# Shaping a Minibinder for a Mercuric Resistance Regulator

A phenylalanine flanked by arginines sits on a helix of our target, the mercuric resistance operon regulatory protein from Alphaproteobacteria. What should a 70-residue minibinder offer such a surface?

Target sequence: MLRRAELASRLGCNLETIRYYEKIGLLPEPARSPSGHRLYSNVDQLRLRFILRARDLGFRTEDVRSLLGINDGMPSCAEVMVLAEAHLKDIRNRILDLQQMERQLSEIMIGCTGGQTSDCALTDKLFESR

Starting binder: MKSYEELYEEAKALRRELRENPNYETLEKLESVLDQFALFLEENDPFPYIFSTQAFVVAYRAVKKALDAQ

Structure prediction before any mutation:
């Protein structure tokens, strides 16, 4: 069991991020110690890790809620298929966006690593005349 | 330390057992496997494993909620 500060430190987020996800219901209310301190289990850690990663990939909060919001029971195969299909489309779109970003960065780096010292191609592109 | 595949097969078996017979003893076993997943993800890139581990988290929470409501 972890206190909130330790959970935040392990996952590399701030305490306010954890409070926010609790406020909007993405994280459940934590257990409390006999002395009243908030305690987070490894189950809570795994859920927060999922939330943070999905947000890093550009999923909106509502989409993350949908990914987490399979009902609290064990979902049926039909429910899993409907949810999976909806999110596969979003995931495929994110893959295309990341591939475009990879190409853009690779082009910039080729300009810098094509056997030349340095930063001139990147600098020239960033500071074109206004 | 158990491999991800060993942990996955254990979690899958425990989830199946909990579908047939929800009980706290089996739920505690699943929680222990989830503890090992958390440790595994601290030591390894979590990205390939996030969806499958989350599925077991969902199952754990659903069963716990049902048992606690009794």
């Amino acid at each position: 069991m972890l206190r909130r500060a330790e959970l935040a430190s392990r996952l590399g987020c701030n305490l306010e991020t954890i409070r926010y996800y609790e406020k909007i219901g993405l994280l459940p209310e934590p257990a409390r110690s006999p002395s009243g301190h908030r305690l987070y289990s490894n189950v809570d850690q795994l859920r927060l890790r999922f939330i943070l990663r999905a947000r890093d990939l550009g999923f909106r909060t509502e989409d993350v809620r949908s990914l987490l919001g399979i009902n609290d029971g064990m979902p049926s195969c039909a429910e899993v298929m409907v949810l999976a299909e909806a999110h596969l489309k979003d995931i495929r779109n994110r893959i295309l966006d990341l591939q475009q970003m990879e190409r853009q960065l690779s082009e910039i780096m080729i300009g810098c690593t094509g056997g030349q010292t340095s930063d001139c191609a990147l600098t020239d592109k960033l500071f074109e005349s206004r | 330390m158990k491999s991800y595949e060993e942990l996955y097969e254990e979690a899958k078996a425990l989830r199946r057992e909990l579908r047939e017979n929800p009980n706290y003893e089996t739920l505690e076993k699943l929680e222990s496997v989830l503890d090992q997943f958390a440790l595994f993800l601290e030591e390894n890139d979590p990205f390939p494993y996030i969806f499958s581990t989350q599925a077991f988290v969902v199952a754990y929470r659903a069963v716990k909620k049902a048992l606690d409501a009794q």

Every effect on binding described here rests on a calculated interface score rather than an experiment, and the structures are computed too. Each trial mutates the template, meaning the best binder so far, and only a higher-ranking variant replaces it.

## 1. Two aromatics

The starting binder has no reliable placement on the target, so its contacts are unknown. What happens on changing phenylalanine 37 to tyrosine in helix 2 and tyrosine 60 to arginine in helix 3?

Prediction: The pair ranks lower. Placement stays uncertain, leaving no contacts to explain why.

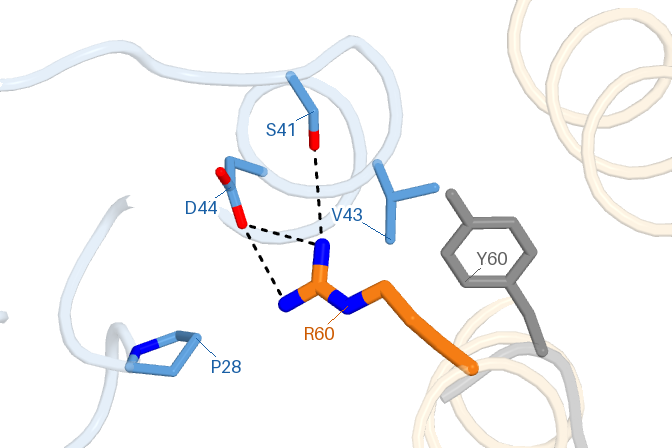
Tyrosine 60 to arginine near target Val43 and Asp44, the old binder overlaid on the new pose, with the old side chain gray, the new orange and target residues blue. Only one of the repeated predictions is pictured each time, with dashes for its possible hydrogen bonds; the discussion ignores those that don't recur across predictions.

## 2. Acid to amide

Does removing a charge from helix 2, aspartate 35 to asparagine, matter?

Prediction: The rank is essentially unchanged, and the binder still has no dependable position.

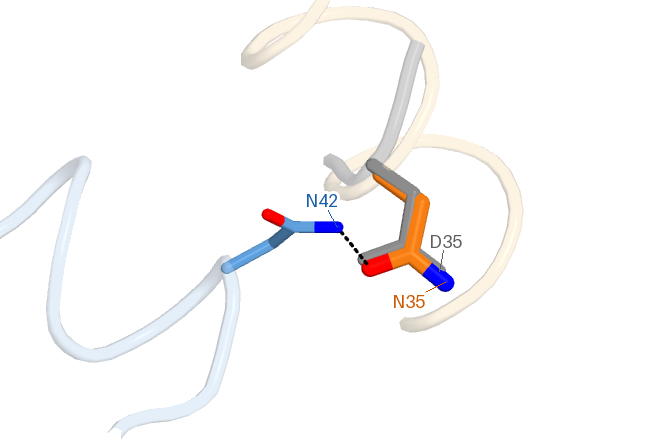
Aspartate 35 to asparagine, beside target Asn42.

## 3. Acid to hydrocarbon

What about glutamate 42 to isoleucine, further along helix 2?

Prediction: This is predicted to be harmless, but the docking remains unresolved and the template stays.

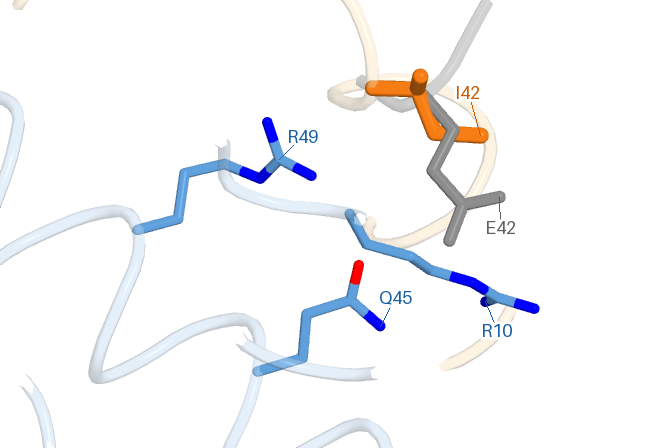
Glutamate 42 to isoleucine, near target Arg10, Gln45 and Arg49.

## 4. The first helix

Would arginine 19 to histidine, in helix 1, make a difference?

Prediction: It ranks about level. The histidine makes no lasting contact with the target.

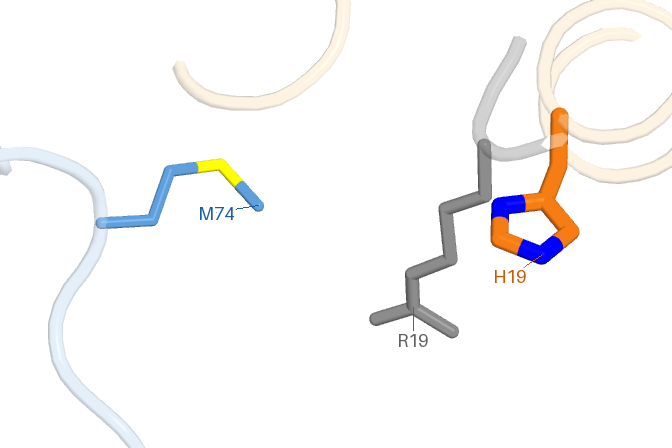
Arginine 19 to histidine, with target Met74.

## 5. Smaller side chains

How does helix 3 take phenylalanine 47 to leucine plus glutamine 54 to threonine?

Prediction: The variant is inferior by the score. With neither design reliably placed, the cause is unclear.

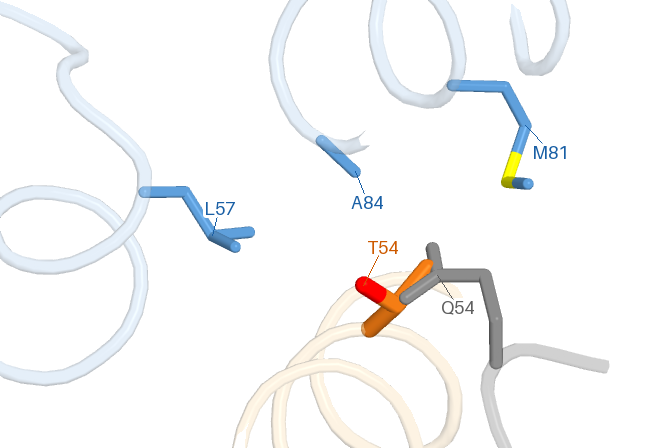
Glutamine 54 to threonine near target Leu57, Met81 and Ala84, the old binder overlaid on the new pose.

## 6. A ring and a charge reversal

What follows from valine 58 to tyrosine and lysine 65 to glutamate, both in helix 3?

Prediction: A predicted gain makes this the template. The binder now has a credible pose, with Tyr58 against target Gly69, Gly73 and Met74, while its Glu65 finds no regular partner. Glycines leave backbone exposed for a flat ring to cover, so tyrosine is the likelier contributor, though neither mutation is tested alone.

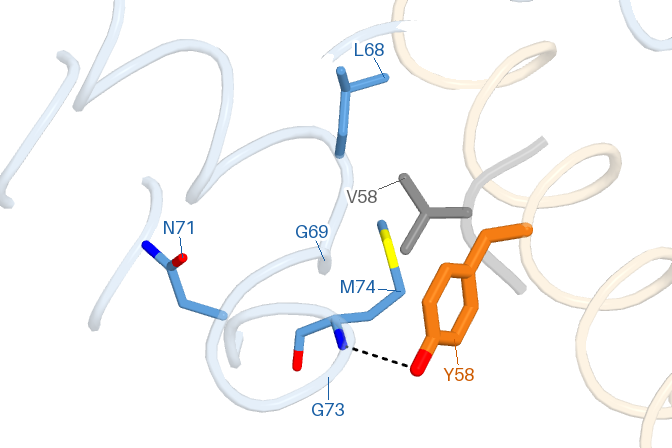
Valine 58 to tyrosine, by target Gly69, Gly73 and Met74.

## 7. An acid and a glycine

Binder Gln54 touches target Phe50 and Leu68; binder Arg61 meets target Pro28 and Val43, near the like-charged Arg47. What of glutamine 54 to aspartate with arginine 61 to glycine?

Prediction: Together they are predicted to be severely damaging. The pose becomes uncertain. Burying an acid against hydrophobic residues may be costly, and glycine may loosen helix 3.

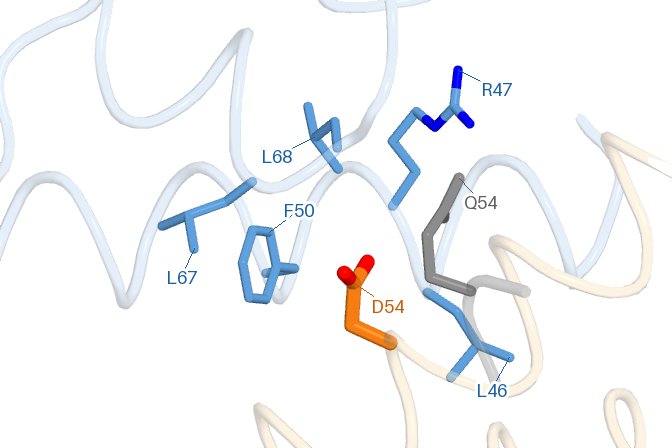
Glutamine 54 to aspartate, near target Phe50, Leu67 and Leu68.

## 8. A larger hydrophobe

In helix 3, Ile50 rests against target Arg49, Phe50 and Arg53. How does isoleucine 50 to phenylalanine fare?

Prediction: It ranks lower, and the binder loses its clear placement. The ring is probably too bulky for this space.

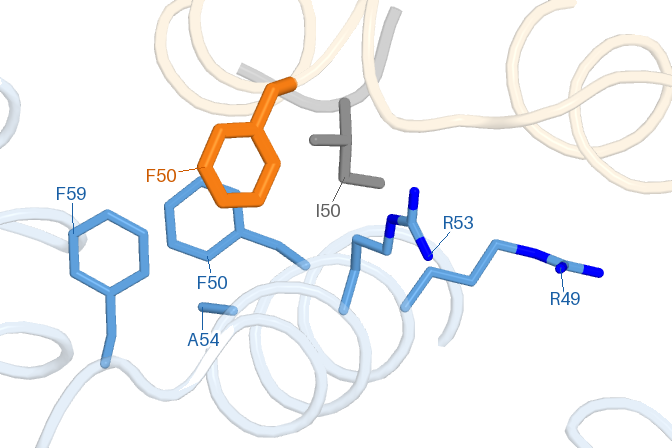
Isoleucine 50 to phenylalanine, among target Arg49, Phe50 and Arg53.

## 9. One carbon shorter

Binder Ile50 and Gln54 both touch target Phe50. What if we change isoleucine 50 to valine and glutamine 54 to asparagine?

Prediction: The pair is superior by the score and is carried forward. Val50 keeps isoleucine's partners, while Asn54 stays on target Phe50 and trades the Leu68 contact for a hydrogen bond to the backbone of target Leu67. Binder Phe51 also reaches target Arg53. Shorter side chains may seat the helix better, but the credit cannot be divided.

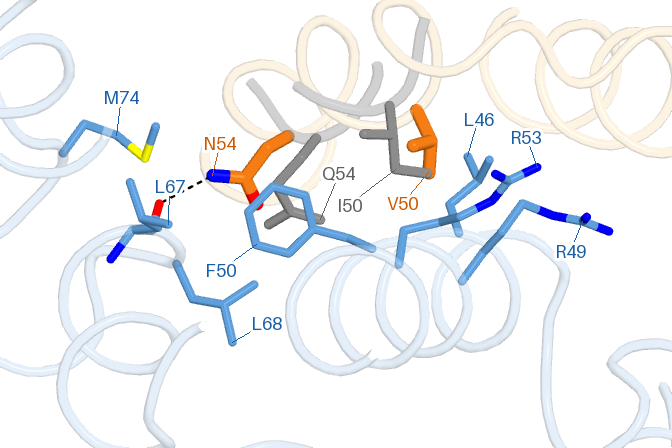
Isoleucine 50 to valine and glutamine 54 to asparagine, around target Phe50, Arg53 and Leu67.

## 10. A charge and a hydroxyl

Binder Leu41 leans on target Arg49, and binder Phe47 on target Leu57. Where do leucine 41 to arginine and phenylalanine 47 to tyrosine lead?

Prediction: The predicted loss is large, and no trustworthy pose remains. Repulsion between the new arginine and target Arg49 is a plausible cause.

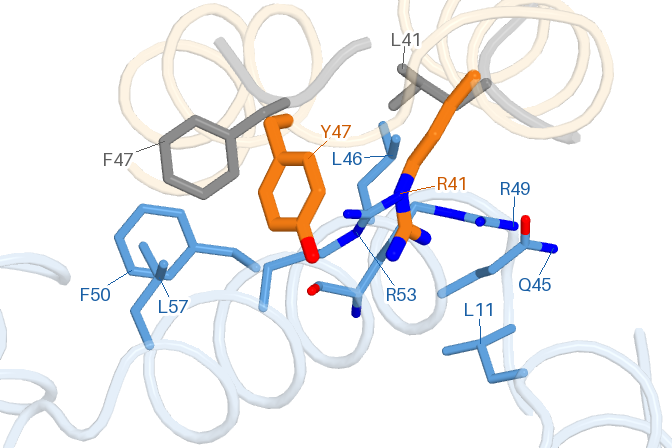
Leucine 41 to arginine and phenylalanine 47 to tyrosine near target Arg49 and Leu57, the variant overlaid on the template's pose.

## 11. Opposite an asparagine

Binder Asp35 touches and hydrogen-bonds to target Asn42. What does aspartate 35 to leucine do?

Prediction: It ranks far lower. Leucine still touches Asn42 but cannot make the hydrogen bond, and binder Leu34 loses target Val43. A polar group seems important here, consistent with asparagine's neutral result, although that came before a clear pose.

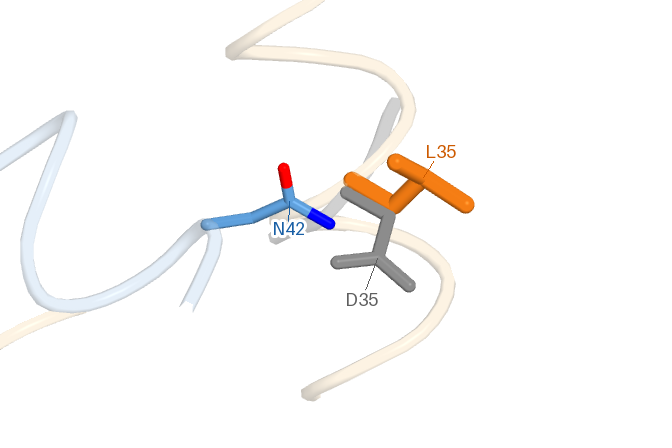
Aspartate 35 to leucine, beside target Asn42.

## 12. Amid mixed charges

Binder Arg61 now forms a salt bridge with target Asp44, while still touching Pro28 and Val43 near Arg47. How does arginine 61 to asparagine compare?

Prediction: It is predicted to be tolerated, without replacing the template. Asparagine only grazes target Val43 and Arg47, and binder Phe51 leaves target Arg53. Relief from repulsion may offset the lost contacts.

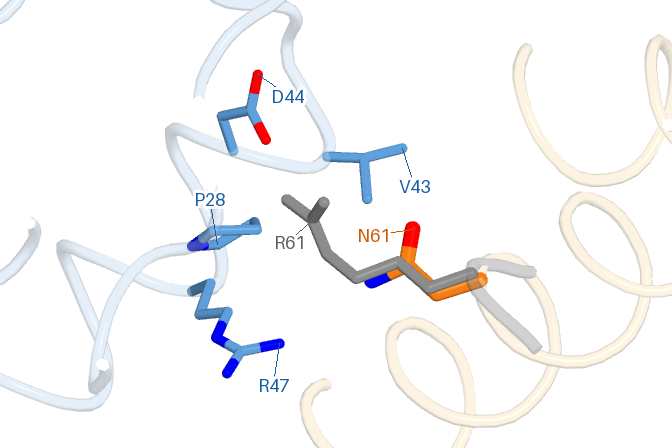
Arginine 61 to asparagine, near target Pro28, Val43, Asp44 and Arg47.

## 13. Two nonpolar replacements

In helix 2, Leu34 covers target Val43 and Leu46, and binder Arg61 retains its salt bridge. What about leucine 34 to methionine with arginine 61 to valine?

Prediction: The combination is predicted to be harmful. Methionine keeps leucine's partners, valine merely brushes target Val43 and Arg47, and binder Phe51 again loses target Arg53. Similar losses were tolerated with asparagine, so methionine's flexibility or valine's weak helix preference may be responsible.

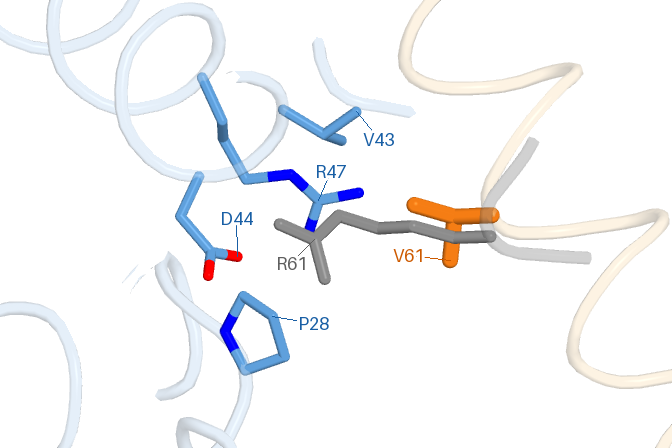
Arginine 61 to valine, near target Val43, Asp44 and Arg47.

## 14. Adjacent positions

Binder Leu34 and Asp35 together engage target Asn42, Val43 and Leu46. What comes of leucine 34 to proline and aspartate 35 to glutamate?

Prediction: The variant is far inferior by the score and cannot be placed reliably. Proline probably disrupts helix 2, though the longer acid could also spoil the hydrogen bond.

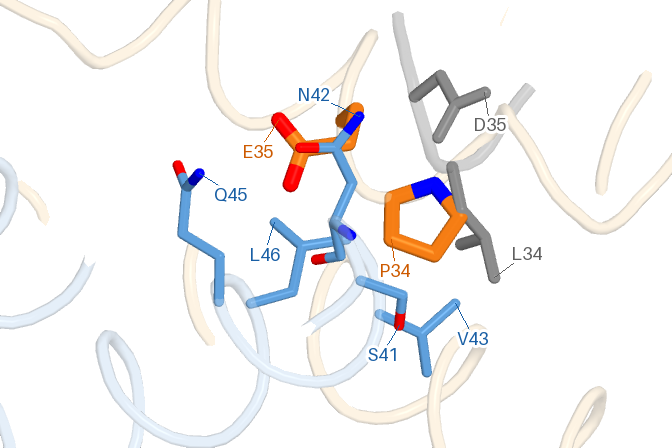
Leucine 34 to proline and aspartate 35 to glutamate near target Asn42, Val43 and Leu46, the variant overlaid on the template's pose.

## 15. The loop's acid

Asp45, in the binder's loop, forms salt bridges with target Arg49 and Arg53. Does aspartate 45 to glutamate change anything?

Prediction: It is predicted to be helpful and joins the template. Both bridges persist, while binder Val50 loses target Phe50. The contacts alone do not explain the gain; extra reach may improve the bridges' geometry.

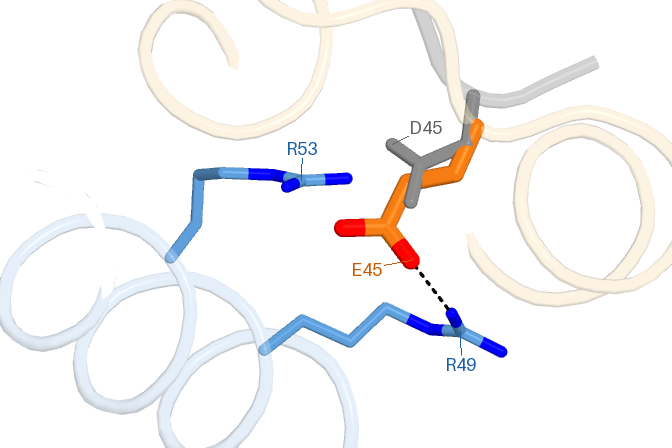
Aspartate 45 to glutamate, with target Arg49 and Arg53.

## 16. Where loop meets helix

Binder Pro46 has no consistent partner, and its neighbor Phe47 touches target Leu57. How do proline 46 to serine and phenylalanine 47 to tyrosine fare?

Prediction: They rank higher, and both are kept. Ser46 stays unengaged, Tyr47 spans target Arg53, Asp56 and Leu57, and binder Val50 regains target Phe50. Tyrosine may suit this partly polar patch, or serine may relax the loop. This points toward the binder's Arg41 as the problem in trial 10, although the template differs.

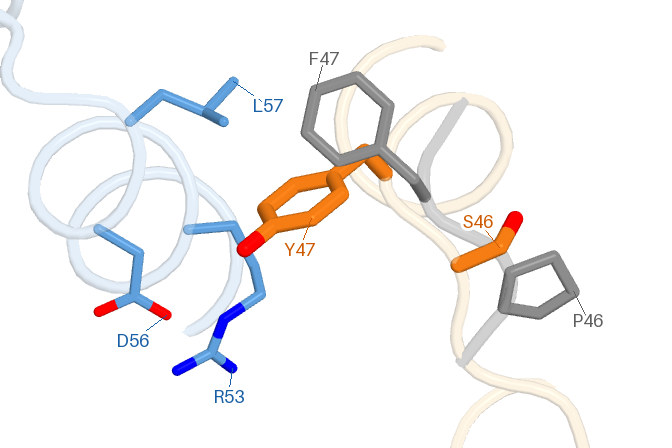
Proline 46 to serine and phenylalanine 47 to tyrosine, by target Arg53, Asp56 and Leu57.

## 17. An isomer and a serine

Binder Leu34 contacts target Val43 and Leu46. Binder Asn54 now touches target Phe50, Leu68 and Met74 and hydrogen-bonds to Leu67's backbone. What of leucine 34 to isoleucine with asparagine 54 to serine?

Prediction: The result is a predicted loss. Isoleucine adds target Asn42, but binder Phe37 and Ala38 lose target Leu46. Serine keeps only Phe50, probably being too short for the backbone bond. Either mutation could be responsible.

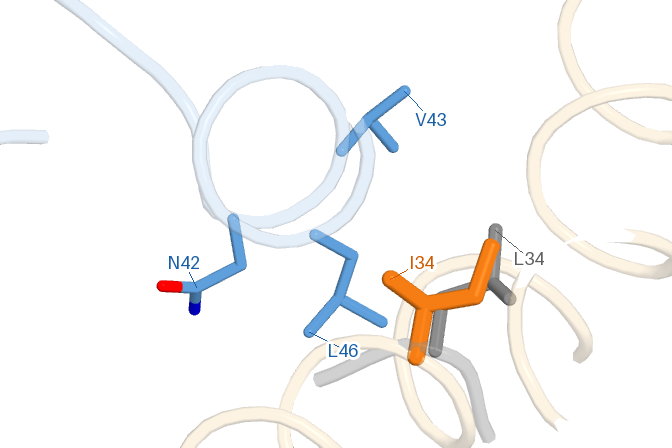
Leucine 34 to isoleucine, near target Asn42, Val43 and Leu46.

## 18. Ring to chain

Binder Phe51 lies against target Phe50, Arg53, Ala54 and Leu57. Where does phenylalanine 51 to methionine rank?

Prediction: It is about even, so the template stands. Methionine keeps all but Leu57, and binder Asn54 loses target Leu68. Hydrophobic bulk apparently matters more here than aromaticity.

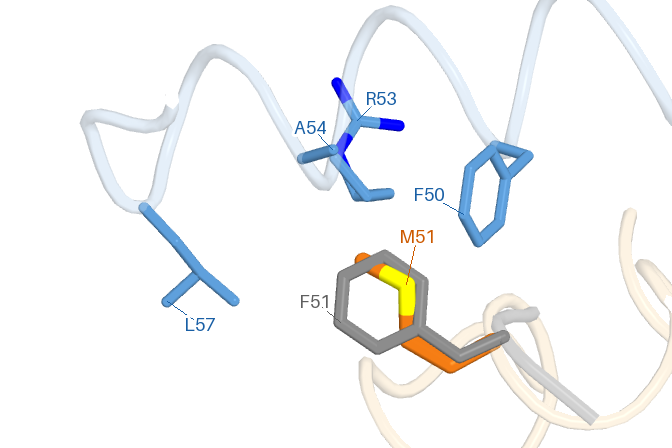
Phenylalanine 51 to methionine, among target Phe50, Arg53, Ala54 and Leu57.

## 19. An amide and a leucine

Binder Glu42 forms a salt bridge with target Arg10, and Ala55 in helix 3 scarcely reaches target Met74. What follows from glutamate 42 to glutamine and alanine 55 to leucine?

Prediction: The pair ranks lower. Glutamine touches target Arg10 and hydrogen-bonds to Arg49, leucine meets Met74, and binder Asn54 loses target Leu68. The missing salt bridge, or crowding by leucine, may outweigh the new contacts.

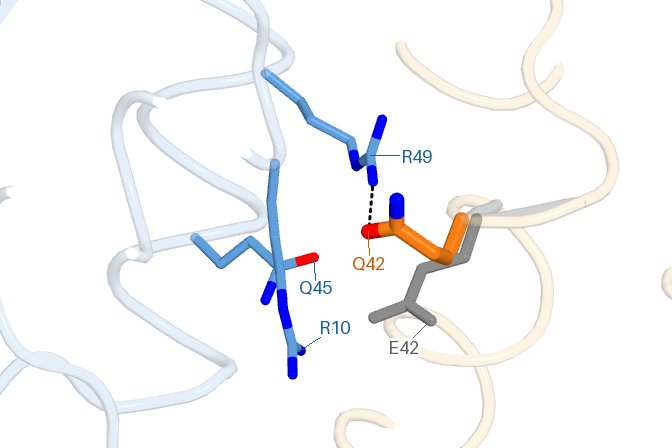
Glutamate 42 to glutamine, near target Arg10, Gln45 and Arg49.

## What does this target want?

The best design comes from trial 16 and ranks far above the start, with a confidently modelled interface. It carries the new residues Glu45, Ser46, Tyr47, Val50, Asn54, Tyr58 and Glu65.

Final binder: MKSYEELYEEAKALRRELRENPNYETLEKLESVLDQFALFLEENESYPYVFSTNAFVYAYRAVKEALDAQ

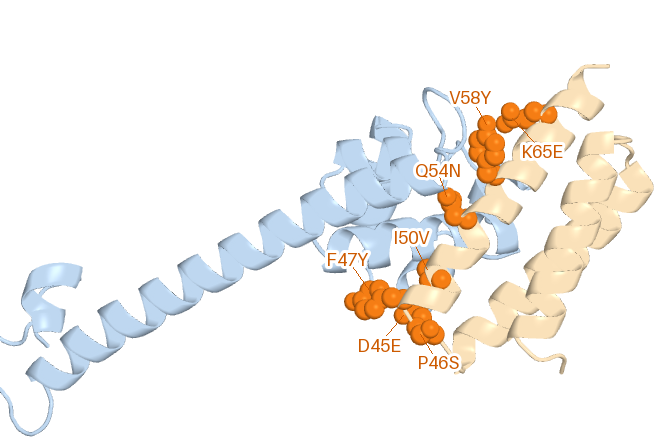
The final complex, target pale blue and binder pale orange, with side chains that differ from the start as orange spheres.

The predictions favor compact side chains facing target Phe50: valine at binder position 50, and at 54 an asparagine that reaches the backbone of target Leu67. Binder position 51 accepts phenylalanine or methionine. Tyrosines flank this center, Tyr47 on target Arg53, Asp56 and Leu57, and Tyr58 on the target's glycine-containing loop, though each arrived with a second mutation.

In helix 2, the favored design keeps Leu34, Phe37 and Ala38 over target Leu46, Leu41 against target Arg49, and Asp35 hydrogen-bonded to target Asn42. Acids answer the target's arginines, binder Glu42 pairing with Arg10 and binder Glu45 with Arg49 and Arg53. Binder Arg61 appears replaceable by asparagine.

The clearest things to avoid, by these predictions, are a bulky ring at binder position 50 and a hydrophobe at 35. Paired mutations also caution against a positive charge at 41, an acid at 54, and proline or glycine within the contacting helices.